What a nanobody needs around an exposed tryptophan

The most distinctive feature of this site is a tryptophan: a broad, greasy side chain sitting among charged neighbors. A binder here has to cover that ring and also satisfy the acids and arginines around it.

The target is an S1 motif domain-containing protein from Micrococcales, and the sequence used may be only one domain of it. S1 domains are best known for binding RNA. The binder is a nanobody, a single-domain antibody fragment that makes most of its contacts through three loops, CDR1, CDR2 and CDR3. Mutations were tried in turn, each on the best design so far, called here the working design. Both the structures and the changes in binding come from computer models of the interface, not from experiments, and whether any of these designs binds in reality is unknown.

The target sequence: MDPDWIEHRRSDDRERVGWMKPVDDGFVAIDLLGRPRTGVVDWLHAEETLDALGIGYLADPYELRLESGDWLRVRIAEVSSASVRVKKDDWGDMSAPQIYYEVPFPVHEDLLRSLSRPDGR

The starting nanobody: QVQLVESGGGLVQAGGSLRLSCAASGFTFNNYIMGWYRQAPGKEREFVAAIWILRDTTYYADSVKGRFTISRDNAKNTVYLQMNSLKPEDTAVYYCAVRLLGSGGSGSSGTYWGQGTQVTVSS

In silico complex, binder last:
Amino acid sequence: MDPDWIEHRRSDDRERVGWMKPVDDGFVAIDLLGRPRTGVVDWLHAEETLDALGIGYLADPYELRLESGDWLRVRIAEVSSASVRVKKDDWGDMSAPQIYYEVPFPVHEDLLRSLSRPDGR
Amino acid sequence: QVQLVESGGGLVQAGGSLRLSCAASGFTFNNYIMGWYRQAPGKEREFVAAIWILRDTTYYADSVKGRFTISRDNAKNTVYLQMNSLKPEDTAVYYCAVRLLGSGGSGSSGTYWGQGTQVTVSS
């Protein structure tokens, strides 16, 4: 993780919701997957964007690009500033093996993508 | 506890100048971003200018670049906004704001605000 990124936490529960990345003319809001969620904005705009995003998008279904080029359905299990750990989606099958993958942070969209529909934004 | 007190607002003719001050207390002047937002009646709050004290980096809204200058006095807990070539569109309540960065405390999670100072630019 770039050491210049400024951690942002919600004031009500102190939950980390992302970072502000300083750039030439302001800041970019960075979510918990390391993805930009704004253009270049002032620091308050970046904070408000992150507060509004929260952490709920981590519970969405995702797809992970395998070395084969195929996409595998996954759920996010853990996030950190070092990596994102995802679990193969077992569709609630309690007998399925627990298979995990590590995704480097920041997460590139061509490696891990959301299955949530844009109209649900 | 963090407190910000603005001063220097007033009435000025278009083309004129004003200098705003924001006196700060209740924290160590080390690693924080401090600056100015403004709000005109019936409009959304707008970013004006900021300085990241530790990095000595300044930021300006496009609408004020070249006309406004943000600075600080290292011997005082004060940030200044020099406003030149004022236009009627600059009329607003100007709020000082600070974002504390780094270690701890209840203040590190948000932005603190001053009470505001009125700037009115007549045509």

Residue numbers simply count along each chain as shown, so the nanobody's will not match standard antibody schemes.

The tryptophan is the target's Trp43. In the starting model, the binder's Ile33, Ala50, Ala97, Arg99 and Thr111 all touched it. To one side lay the target's Ile6 and Pro22, and further out came Asp4, Asp24, Asp25 and Glu47, which are acidic, and Arg9, Arg10 and Arg14, which are basic.

The first variant changed tryptophan 52 to phenylalanine, in the binder's CDR2. Were the binder to take on this mutation, the predicted result would be a large loss of binding. Trp52 had lain against the target's Ile6 and Pro22, a small greasy patch beside Trp43. The model could not place the phenylalanine reliably. Phenylalanine is still aromatic but smaller, so it probably covers less of that patch. The working design stayed as it was.

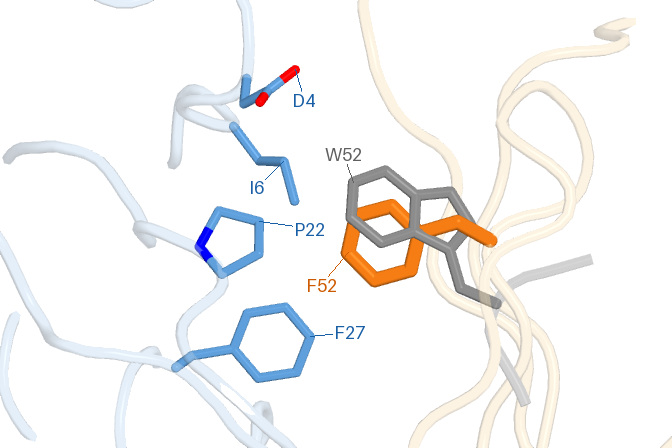
Tryptophan 52 to phenylalanine, with the old side chain in gray, the new one in orange and target residues, including Ile6 and Pro22, in blue. The close-ups each come from a single predicted structure, whose polar contacts are dashed; the description keeps to bonds found in a majority of the models.

Next came serine 109 to arginine, in CDR3. The modelled grip of this variant on the target loosened. Ser109 is small and polar, and it had hydrogen-bonded to the target's Arg14. The arginine that replaced it had no dependable position in the model. A likely reason is charge: the mutation brings a positive side chain up to a part of the target that already holds Arg9, Arg10 and Arg14. The mutation was dropped.

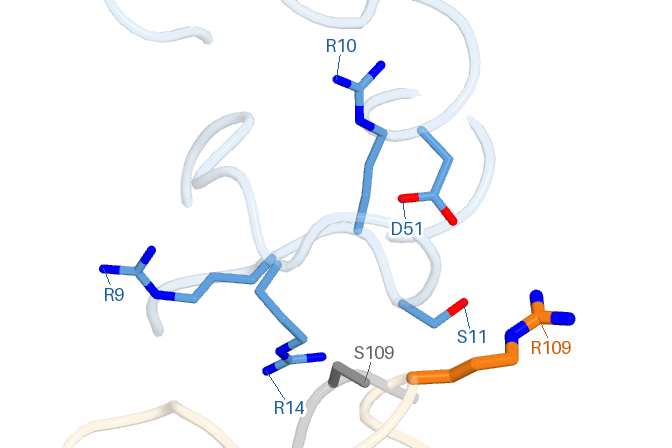
Serine 109 to arginine, drawn with the target's Arg9, Arg10, Ser11, Arg14 and Asp51.

The following variant paired arginine 55 to tyrosine with arginine 99 to lysine. With both present, the binder's hold on the target was predicted to loosen greatly. Arg55, in CDR2, had formed a salt bridge with the target's Asp4. Arg99, in CDR3, had done more: it lay on Trp43, paired with Glu47 and hydrogen-bonded to the backbone of Glu7. Neither new side chain could be positioned with confidence. Tyrosine carries no charge to offer Asp4, which may be part of the problem, but this variant alone cannot divide the blame. Neither mutation was kept.

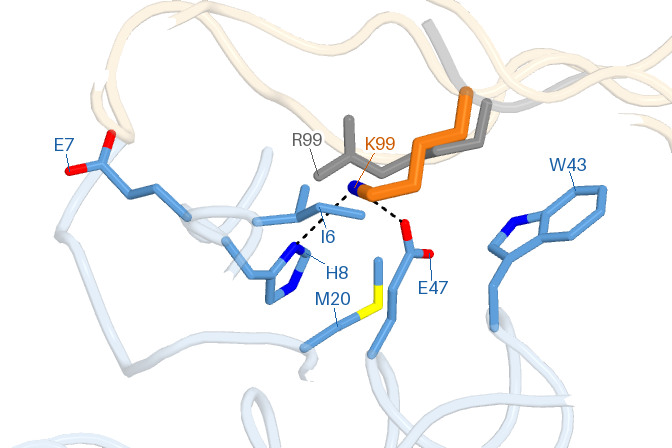
Arginine 99 to lysine, one of the pair, near the target's Glu7, Trp43 and Glu47.

Arginine 55 to asparagine was then combined with threonine 111 to arginine. For the binder carrying both, association with the target was predicted to be strongly disfavored relative to the working design. Asparagine, like tyrosine, cannot form the salt bridge to Asp4. Thr111, near the end of CDR3, had lain against Trp43 and hydrogen-bonded to both Trp43 and Glu47. Neither replacement settled into a trustworthy position. Arginine is much larger than threonine, so crowding is a plausible cause at 111, though the two effects cannot be separated here. The working design did not change.

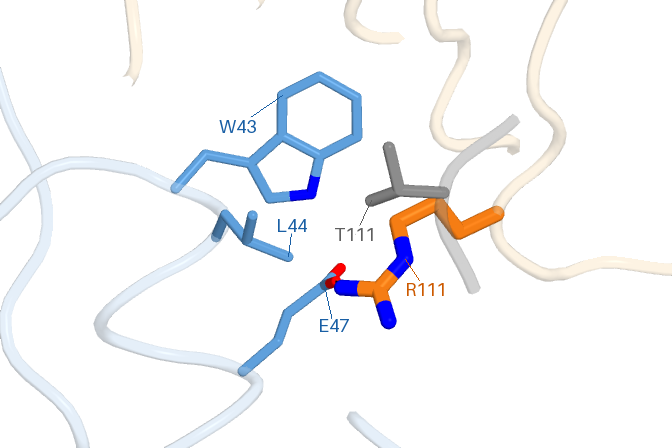
Threonine 111 to arginine, one of the pair, beside the target's Trp43, Leu44 and Glu47.

Position 99 was next tested alone, with arginine 99 to leucine. This mutation was expected to weaken the complex with the target. The leucine still rested on Trp43, but the salt bridge to Glu47 and the hydrogen bond to the backbone of Glu7 were both gone. Leucine has neither charge nor polar groups, so it could replace only the greasy part of arginine's job. Arg99 stayed.

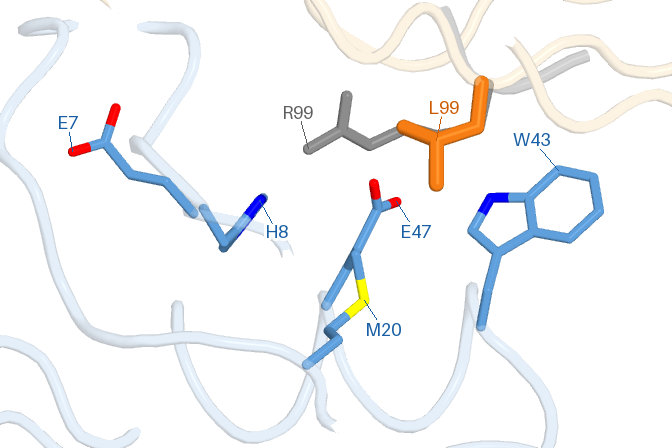
Arginine 99 to leucine, with the target's Glu7, His8, Met20, Trp43 and Glu47.

Arginine 99 to lysine followed, this time without a partner. Were the binder to take it on, the predicted result would again be a loss of binding. Lysine kept the positive charge and the salt bridge to Glu47, still touched Trp43, and even added contact with Met20. What it lacked was arginine's hydrogen bond to the backbone of Glu7. Leucine had lost that bond too, so it may well matter, and charge alone does not seem to be enough here. The arginine was retained.

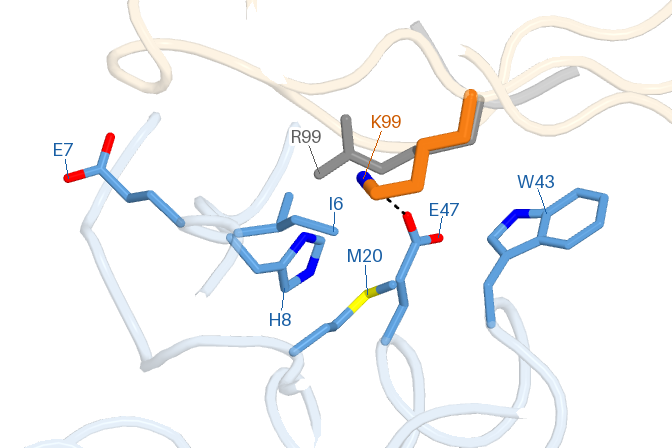
Arginine 99 to lysine on its own, with the target's Glu7, Met20, Trp43 and Glu47 among the residues drawn.

One residue earlier in CDR3, valine 98 was changed to leucine. The predicted grip of this variant loosened. Val98 had been only at the fringe of the interface, just within reach of Trp43, and the leucine had no clear position. The contacts do not explain the result. Leucine is slightly bulkier, and the space may not suit it, but that is a guess. Val98 remained.

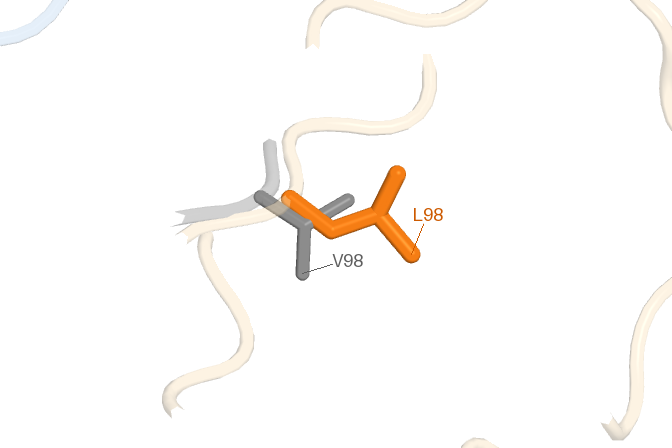
Valine 98 to leucine, where no target residue is close enough to be drawn.

Threonine 111 to valine was a sparing test, since the two side chains are nearly the same size. With this mutation in place, the binder's hold on the target was predicted to loosen greatly. Threonine has a hydroxyl group and valine does not, so valine could not make the side-chain hydrogen bonds to Trp43 and Glu47. The model gave it no reliable position either. Losing those bonds is the simplest explanation. The threonine stayed.

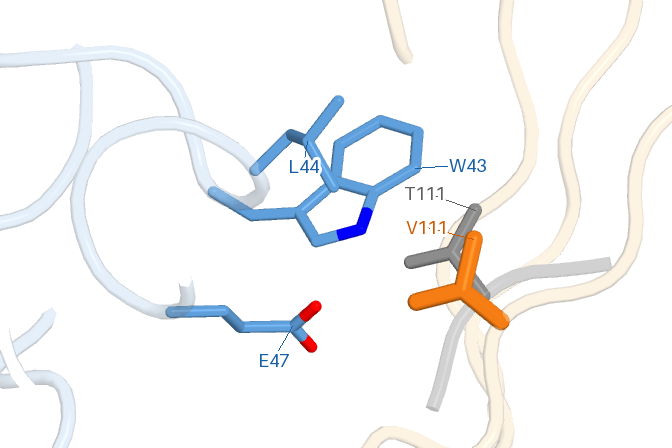
Threonine 111 to valine, laid onto the earlier design's pose, with the target's Trp43, Leu44 and Glu47.

In CDR2, tyrosine 59 was changed to isoleucine. For the binder carrying this mutation, association with the target was predicted to be disfavored relative to the working design. Tyr59 had covered a turn of the target made up of Asp25, Gly26 and Phe27. The isoleucine could not be placed there with confidence. It is greasy but has no aromatic ring, and it probably makes a poorer cover for that turn. The working design kept its tyrosine.

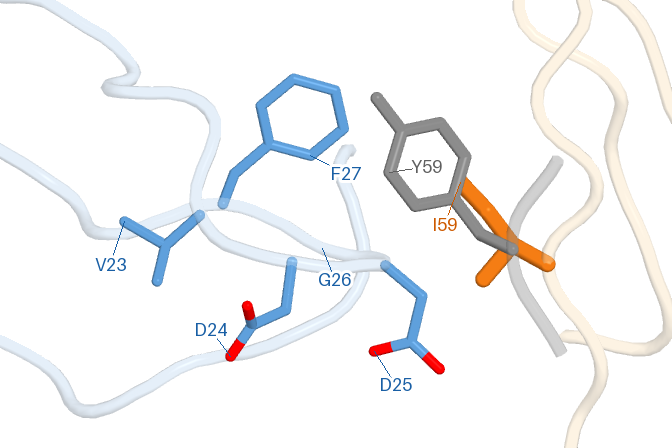
Tyrosine 59 to isoleucine, near the target's Val23, Asp24, Asp25, Gly26 and Phe27.

Two residues away, threonine 57 was changed to lysine. This mutation was expected to strengthen the complex with the target. Thr57 had made no lasting contact. The lysine reached the target's Asp24, lying against it and hydrogen-bonding to its backbone. A positive side chain next to two acids, Asp24 and Asp25, is a sensible match, and no existing contact at that position had to be given up. Lys57 joined the working design, and later variants were built on it.

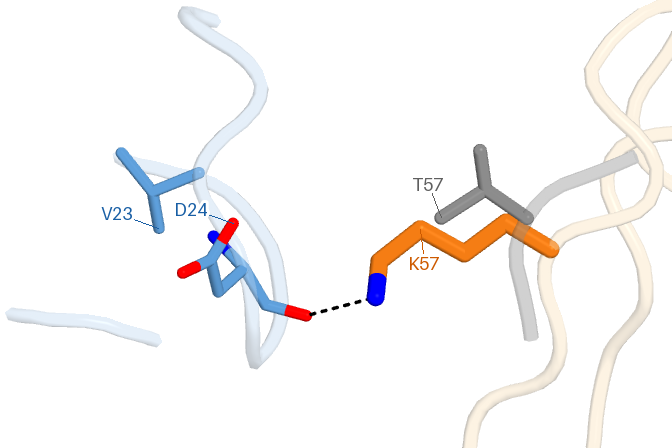
Threonine 57 to lysine, with the target's Val23 and Asp24.

Leucine 101 to isoleucine was then paired with threonine 111 to alanine. Were the binder to take on both, the predicted result would be a large loss of binding. Leu101, in CDR3, had touched the target's Ile6, while Thr111 held its hydrogen bonds to Trp43 and Glu47. Neither new side chain had a dependable position. Alanine, like valine, has no hydroxyl, which fits the earlier result at 111. The share owed to isoleucine 101 is unknown. Both mutations were discarded.

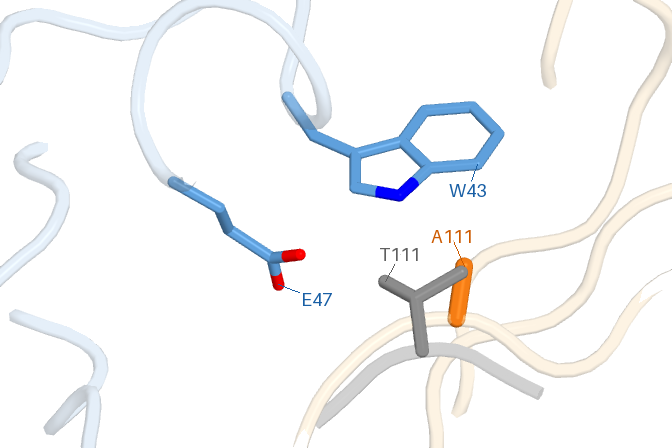
Threonine 111 to alanine, one of the pair, with the target's Trp43 and Glu47.

Another pair joined isoleucine 33 to leucine, in CDR1, with serine 106 to glutamate, in CDR3. The modelled grip of this variant on the target tightened. Leu33 touched the same residues as the isoleucine had, Phe27 and Trp43. Ser106 had made no steady contact, and Glu106 came only to the edge of Arg14's reach. Elsewhere, the backbone of the binder's Ser108 gained a hydrogen bond with the backbone of Arg9. An acid facing a cluster of arginines is favorable in charge, which may have helped, but nothing here separates the two mutations. Both were carried forward.

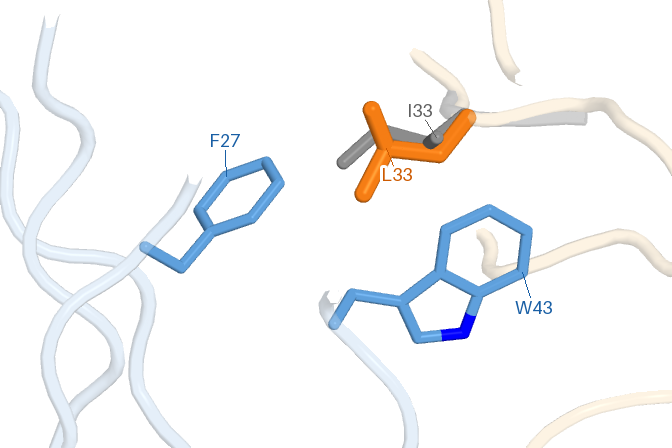
Isoleucine 33 to leucine, one of the pair, against the target's Phe27 and Trp43.

Threonine 111 to valine was tried again on this updated design. With it present, the binder's hold was once more predicted to loosen greatly. This time the valine could be placed, and it sat against the target's Leu44, but the hydrogen bonds to Trp43 and Glu47 were gone. Lys57 no longer lay against Asp24, and Ser108 and Ser109 lost contacts with Arg9. A salt bridge from the binder's Lys65 to Asp25 did not make up for this. The missing hydroxyl again seems the likeliest cause. Thr111 stayed.

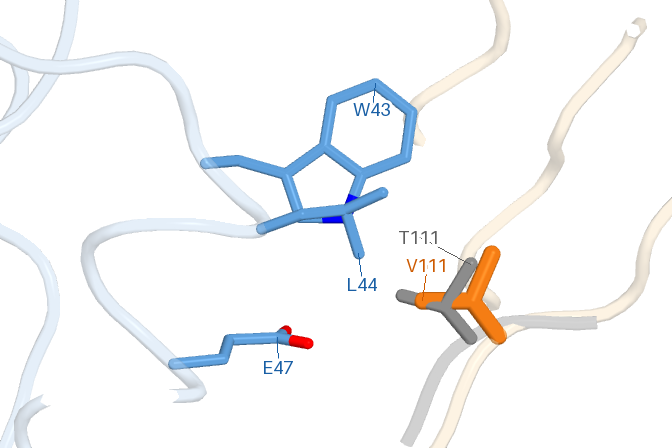
Threonine 111 to valine in the updated design, with the target's Trp43, Leu44 and Glu47.

Arginine 55 to histidine was paired with tyrosine 59 to phenylalanine. For the binder carrying both, association with the target was predicted to be strongly disfavored relative to the working design. Phe59 kept all of tyrosine's contacts with Asp25, Gly26 and Phe27. His55 was left at the margin of Asp4, without the salt bridge, and Lys57 again lost its contact with Asp24. Histidine is shorter than arginine and often uncharged, so the weakened link to Asp4 is a reasonable suspect, though the pair was never split. Neither mutation was kept.

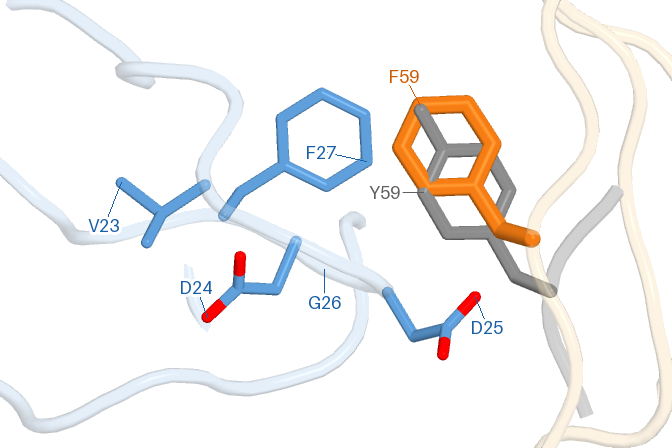
Tyrosine 59 to phenylalanine, one of the pair, near the target's Asp25, Gly26 and Phe27.

Tyrosine 59 to methionine was combined with threonine 111 to tyrosine. This pair was expected to weaken the complex with the target greatly. Met59 touched the same three residues as before. Tyr111 lay against Leu44 and Glu47 but made neither of threonine's hydrogen bonds, even though it has a hydroxyl of its own. Arg99 also lost its hydrogen bond to the backbone of Glu7, and the contacts to Arg9 disappeared. Tyrosine's bulk is the probable trouble at 111, with methionine's part unresolved. The working design stood.

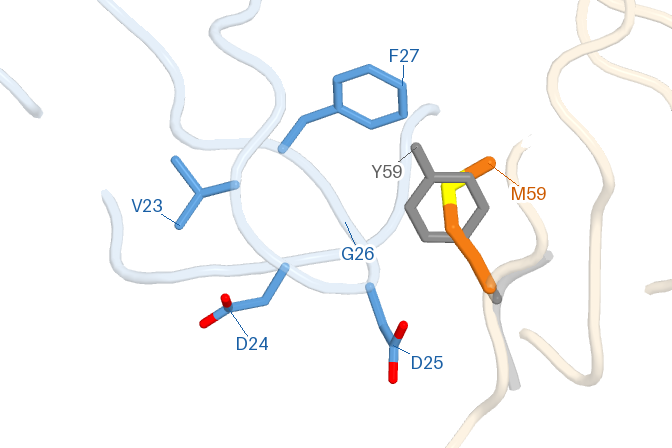
Tyrosine 59 to methionine, one of the pair, with the target's Asp24, Asp25, Gly26 and Phe27.

The best design overall therefore carries three mutations relative to the start: isoleucine 33 to leucine, threonine 57 to lysine and serine 106 to glutamate. It is predicted to bind far better than the starting nanobody, though the model is only moderately confident in its interface.

The final nanobody: QVQLVESGGGLVQAGGSLRLSCAASGFTFNNYLMGWYRQAPGKEREFVAAIWILRDKTYYADSVKGRFTISRDNAKNTVYLQMNSLKPEDTAVYYCAVRLLGSGGEGSSGTYWGQGTQVTVSS

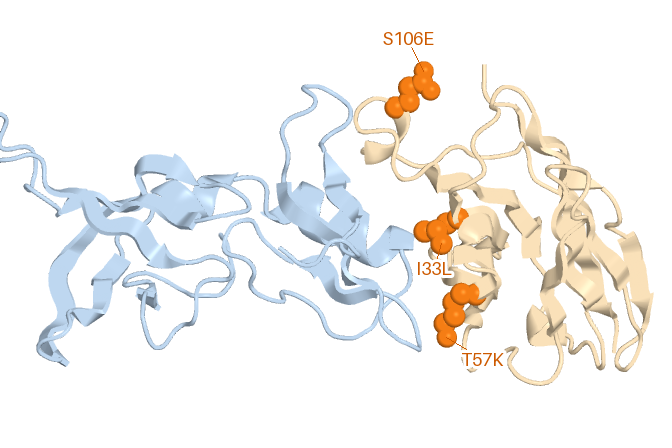
The whole final complex, with the target in pale blue, the binder in pale orange and the side chains that differ from the start as orange spheres.

What does this target want from a binder? Around Trp43, the predictions favor a small side chain with a hydroxyl at 111. Valine failed there twice on its own, and arginine, alanine and tyrosine each failed as part of a pair. At 99 they favor arginine, which touches Trp43, pairs with Glu47 and bonds to the backbone of Glu7; leucine and lysine each did only part of that. At 33, a greasy side chain suits Trp43 and Phe27, but whether leucine truly beats isoleucine is unsettled.

On the patch formed by Ile6 and Pro22, the predictions favor the full size of tryptophan at 52. Tyrosine looks best at 59, clearly over isoleucine and less certainly over phenylalanine and methionine, which were tested only in pairs.

Charge should follow the target's own map. A lysine at 57 suits the acidic stretch at Asp24 and Asp25. An arginine at 55 suits Asp4, although every replacement there came with a second mutation. Near Arg9, Arg10 and Arg14, the predictions favor keeping the small, polar serine at 109 and avoiding added positive charge, while an acid at 106 is promising but unproven by itself. The safest openings appear to be positions like 57, where the original side chain was doing little and a charged neighbor was within reach.